Q: What surface of the target does this binder cover?

A: A patch of helices, strands and loops on MraZ, a transcriptional regulator from Actinomycetota. The structures here are predictions, and each verdict on binding is computed from them rather than measured.

Q: The target sequence is: MQRPLLVGEYEFTLDAKNRIAVPARLRSAFVDGIYITRWYEDSLAGFSPAEFERYLEEQAGATPPMSSKGRSQLRFLAAGAVADQLDRQGRVTIPARLLDYAAITREVTIVGVRDHIEIWERSAWARYLKSLEEGADAIADELAAS

The starting design, a 77-residue minibinder, is: MTKEEKLKALRELLASQIKDYNKHEAERKETYEAMKQDGKLTEINLQGHNEIADMIAALFLRQIAALQQMIAEVEAQ

Each variant mutates the best binder so far, the incumbent. What comes of Leu13 to Ile, Thr31 to Asp and Glu51 to Phe?

A: The calculation disfavors them. Positions 13 and 31 lie in the binder's first helix and 51 in its second, but neither design has a reliable placement on the target, so contacts offer no explanation.

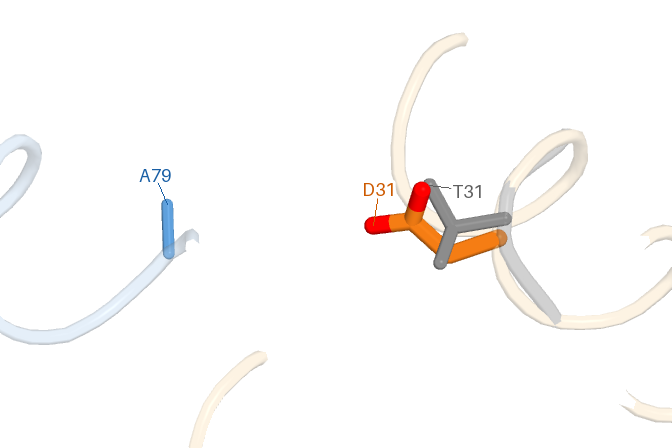
Thr31 to Asp near target Ala79, with the old binder overlaid on the new pose, the old side chain gray, the new orange and target residues blue. Here and below, any dashes link polar atoms that lie close in one sampled model; the text counts only contacts that most of the models share.

Q: And Ile44 to Gly with Ile52 to Tyr, in the second helix?

A: That is a poorer predicted binder. Glycine can loosen a helix, but the placement is still uncertain, and so is the cause.

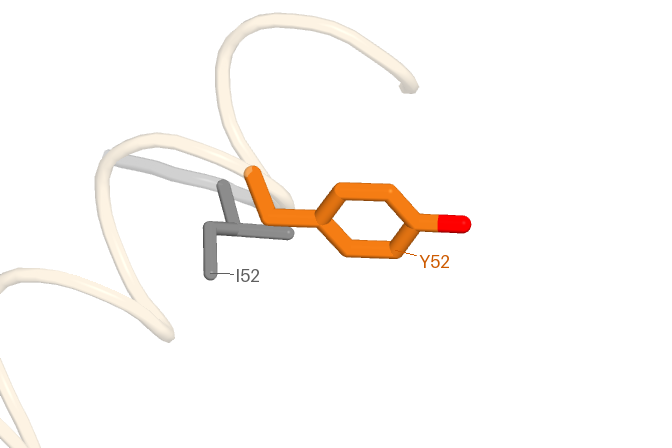
Ile52 to Tyr, with the old binder overlaid on the new pose and no target residue close enough to draw.

Q: Ala34 to Leu and Leu59 to His, one in each helix?

A: Also disfavored, again without a dependable interface to interpret.

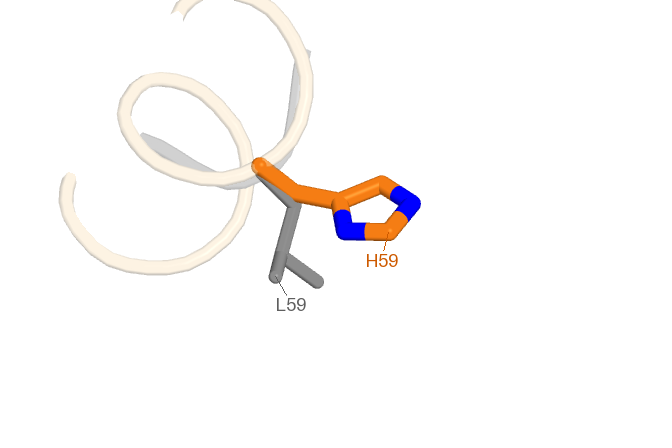
Leu59 to His, with the old binder overlaid on the new pose and no target residue within drawing range.

Q: What about Glu51 to Ala with Leu67 to Tyr?

A: This second-helix pair makes a poorer predicted binder, and how it docks remains unresolved.

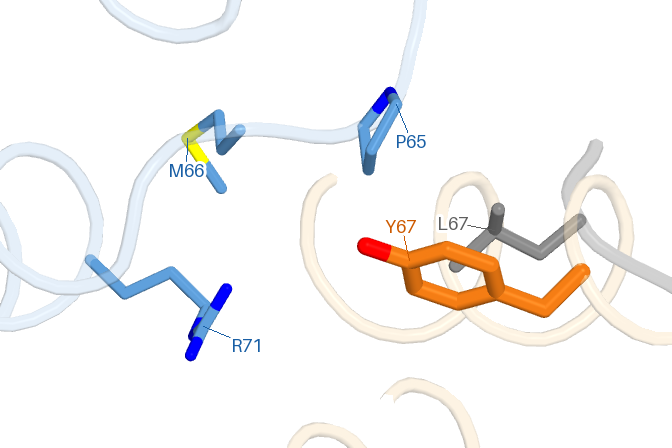
Leu67 to Tyr beside target Pro65, Met66 and Arg71.

Q: Gln17 to Asn alone, in the first helix?

A: The calculation is essentially indifferent. Shortening the amide side chain does not settle the docking, and the starting design remains the incumbent.

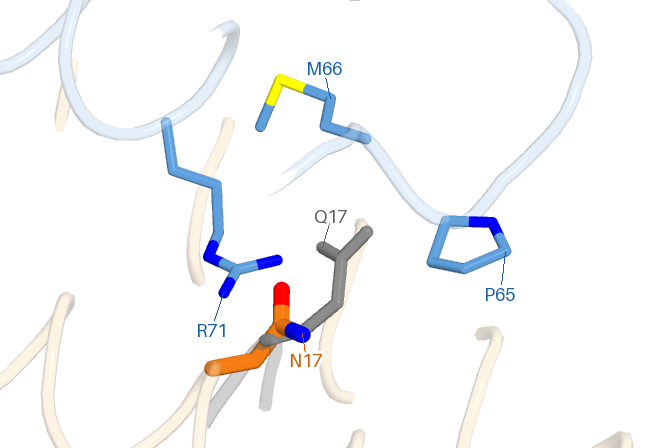
Gln17 to Asn beside target Pro65, Met66 and Arg71.

Q: How does Gln63 to Ser fare, in the second helix?

A: It is strongly favored and becomes the incumbent. The binder now has a credible placement, with Ser63 resting against target Met66 and hydrogen bonding to its backbone. A short hydroxyl side chain plausibly fits against this target loop where glutamine is too long.

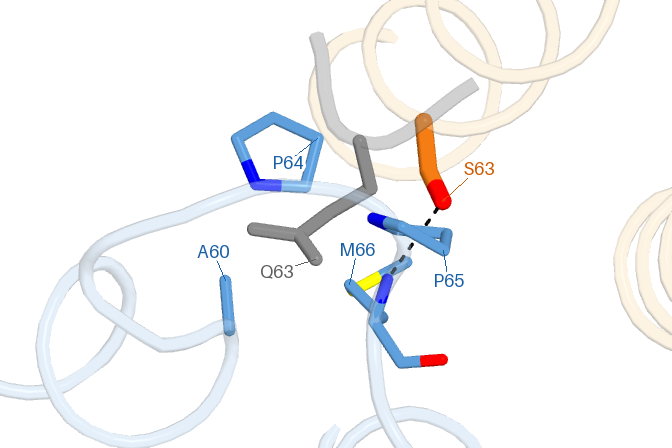
Gln63 to Ser with target Ala60, Pro64, Pro65 and Met66.

Q: Keeping Ser63, what does Thr31 to Gly do?

A: It gives a better predicted binder and is kept. Thr31 lies against target Gly80, whereas Gly31 only grazes target Arg97. Elsewhere, binder Lys40 gains a hydrogen bond to the backbone of target Ala16. Removing the side chain may let the binder settle differently.

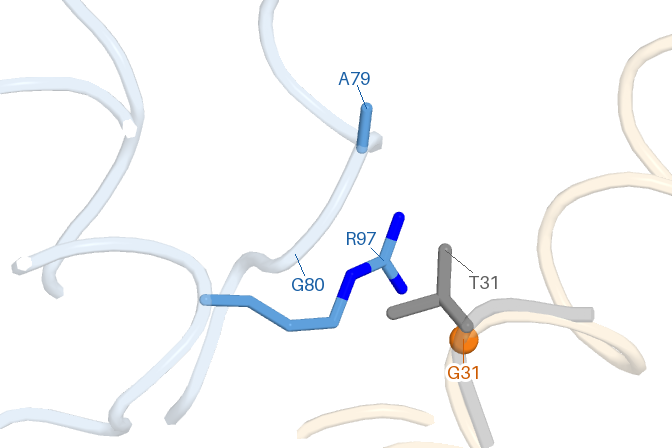
Thr31 to Gly with target Ala79, Gly80 and Arg97.

Q: Met55 to Tyr, in the second helix?

A: The calculation strongly disfavors it. Met55 nestles against target Tyr35, Glu53 and Leu56, and with tyrosine the docking becomes unreliable. A rigid ring probably cannot follow a surface that flexible methionine can.

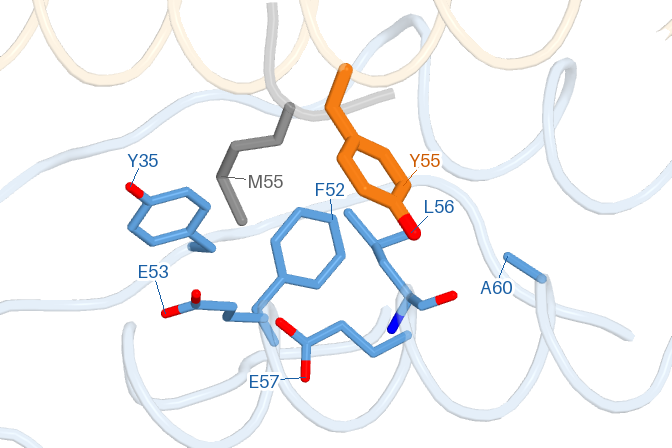
Met55 to Tyr among target Tyr35, Phe52, Glu53 and Leu56.

Q: Suppose Gln17 to Asp, Lys40 to Asn and Ala66 to Thr come together?

A: The result is a far poorer predicted binder, with no trustworthy placement. In the incumbent, Gln17 hydrogen bonds to the target's Met66 backbone and touches its Arg71. Binder Lys40, in the loop, bonds to the target's Ala16 backbone and touches its Lys17, while binder Ala66, in the second helix, meets target Pro64. All three sites change at once, so no single mutation can be blamed.

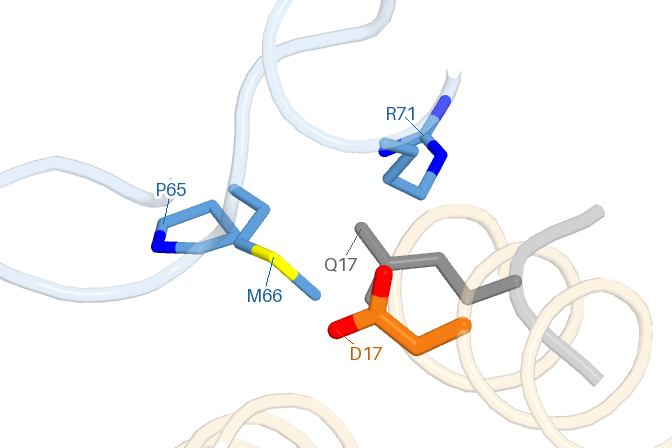
Gln17 to Asp beside target Pro65, Met66 and Arg71.

Q: What of Met35 to Leu in the first helix, with Asn45 to His and Ile56 to Val in the second?

A: They are favored, and all three carry forward. Binder position 35 trades target Gly80 for Pro95 while still touching Val82. His45 gives up asparagine's hydrogen bond to the target's Ala83 backbone, keeps one to its Asp84, and lies against its Val82 and Asp84. Val56 retains isoleucine's target partners, Leu56, Leu74 and Ala78. Binder His24 and Ile52 also gain contacts with target Arg75 and Ala78, respectively. Closer overall packing may explain the group's benefit.

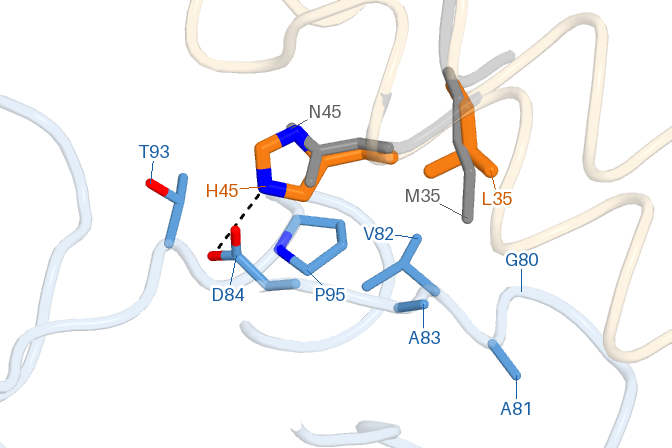
Met35 to Leu and Asn45 to His near target Gly80, Val82, Ala83, Asp84 and Pro95.

Q: And Leu13 to Glu with His49 to Phe?

A: This is a better predicted binder and the new incumbent. Leu13 merely brushes target Pro65, but Glu13 forms a salt bridge with target Arg71. In the second helix, Phe49 replaces histidine's hydrogen bond to the target's Ala81 backbone with light contacts to its Ala78, Ala79, Ala81, Ala83 and Arg97. Binder Leu59 and Met70 now reach target Met66 and Pro65, respectively, while binder Met55 leaves target Glu53. Charge pairing and a nonpolar ring over alanines could each help, but neither is tested alone.

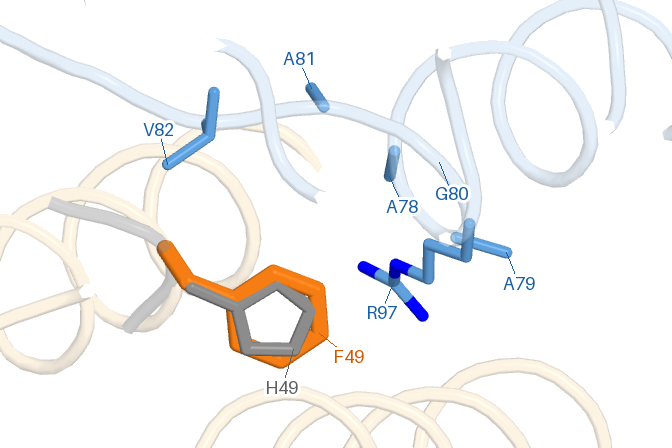
His49 to Phe near target Ala78, Ala79, Ala81 and Arg97.

Q: Phe49 to Arg plus Arg62 to Glu, both in the second helix?

A: Heavily disfavored, and the docking turns uncertain. Binder Arg62 forms a salt bridge with target Glu57, which glutamate would likely repel. Arg49 would bring positive charge to the alanine patch near target Arg97. Either could be responsible.

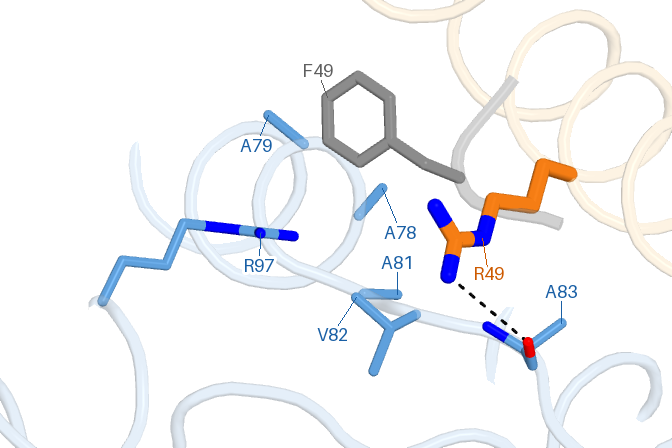
Phe49 to Arg near target Ala78, Ala79, Ala81, Ala83 and Arg97.

Q: What happens with Ser63 to Gly?

A: Predicted binding is far poorer. The hydrogen bond and packing with target Met66 vanish, leaving Gly63 faintly touching target Pro64 and Pro65. Other contacts shift too: binder Leu41 loses target Thr93, and binder Ile52 loses target Ala78, though binder Gln17 and Met55 gain neighbors. Since both glutamine and glycine fall well below serine, this site seems to need a small side chain that can still hydrogen bond.

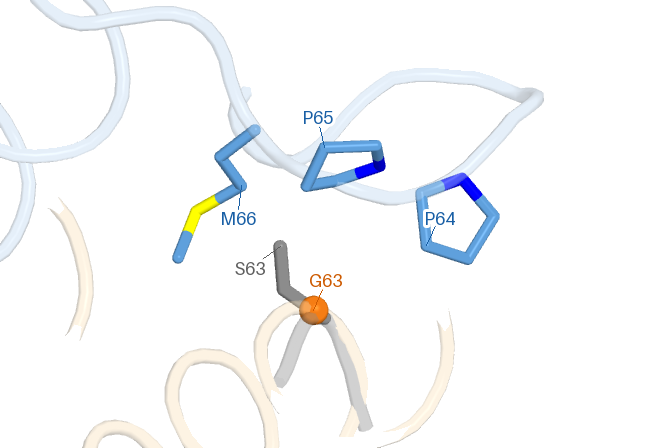
Ser63 to Gly beside target Pro64, Pro65 and Met66.

Q: How about Ala34 to Tyr, Leu35 to Glu and Lys40 to Leu, around the binder's loop?

A: The set is disfavored. Where Ala34 skims target Arg97, Tyr34 presses on target Ala96 and Arg97 and hydrogen bonds to Asp100. Glu35 exchanges leucine's packing against target Pro95 and Arg97 for hydrogen bonds to the Ala96 and Arg97 backbone. Lys40 lies along target Lys17 and Asn18, but Leu40 scarcely reaches Asn18. Binder Gly48 and Phe49 gain contacts, while binder Asp38, Leu41 and His45 lose some. The new hydrogen bonds apparently do not repay what is disturbed.

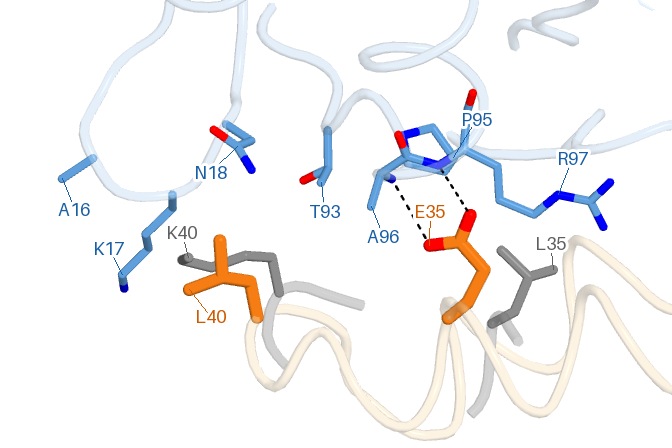
Leu35 to Glu and Lys40 to Leu with target Lys17, Asn18, Pro95, Ala96 and Arg97.

Q: Ile52 to Tyr together with Val56 to Phe?

A: That makes a much poorer predicted binder, without a reliable placement. Ile52 fits against target Tyr35, Phe52, Ala78, Ala81 and Val82, and Val56 against target Leu56, Leu74 and Ala78. Two aromatic rings probably overfill this hydrophobic center.

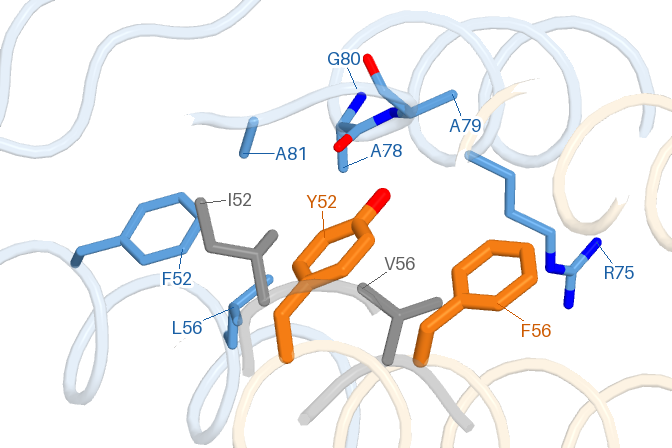
Ile52 to Tyr and Val56 to Phe among target Phe52, Leu56, Ala78 and Ala81.

Q: And Gly48 to Phe, in the second helix?

A: The calculation disfavors it by a wide margin. Gly48 just reaches target Ala83; Phe48 lies against target Ala83 and Asp84, while binder Lys40 loses target Asn18. These contacts do not readily explain so large a drop, though the ring may hinder close approach.

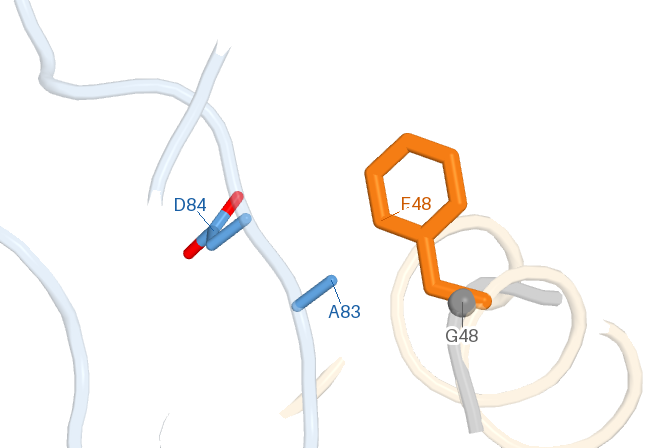
Gly48 to Phe beside target Ala83 and Asp84.

Q: Which design ranks best overall?

A: The one combining Leu13 to Glu, Thr31 to Gly, Met35 to Leu, Asn45 to His, His49 to Phe, Ile56 to Val and Gln63 to Ser. It is a far better predicted binder than the start, with a confidently modelled interface.

Its sequence is: MTKEEKLKALREELASQIKDYNKHEAERKEGYEALKQDGKLTEIHLQGFNEIADMVAALFLRSIAALQQMIAEVEAQ

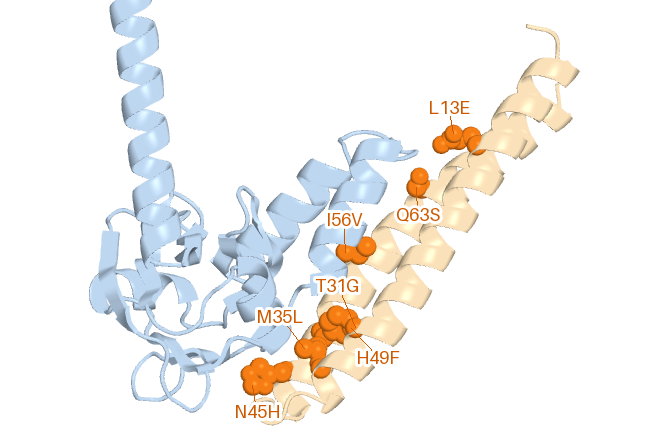
The final complex, with the target pale blue, the binder pale orange and side chains that differ from the start as orange spheres.

Q: So what does this target want from a binder?

A: The predictions most clearly favor serine at binder position 63, bonded to the target's Met66 backbone. They favor nonaromatic hydrophobic side chains at binder 52, 55, 56 and 59, covering target Tyr35, Leu56, Leu74 and Ala78. Around that center, the preferred design pairs charges: binder Glu13 and Asp20 with target Arg71, binder Glu27 with target Arg75, and binder Arg62 with target Glu57. Glycine is favored at binder 31 and 48, while support for Glu13, Leu35, Lys40, His45 and Phe49 comes only from grouped mutations.

The predictions argue against glutamine or glycine at binder 63, tyrosine at 55 and phenylalanine at 48. They also disfavor aromatic rings at 52 and 56 together, and arginine at 49 combined with glutamate at 62.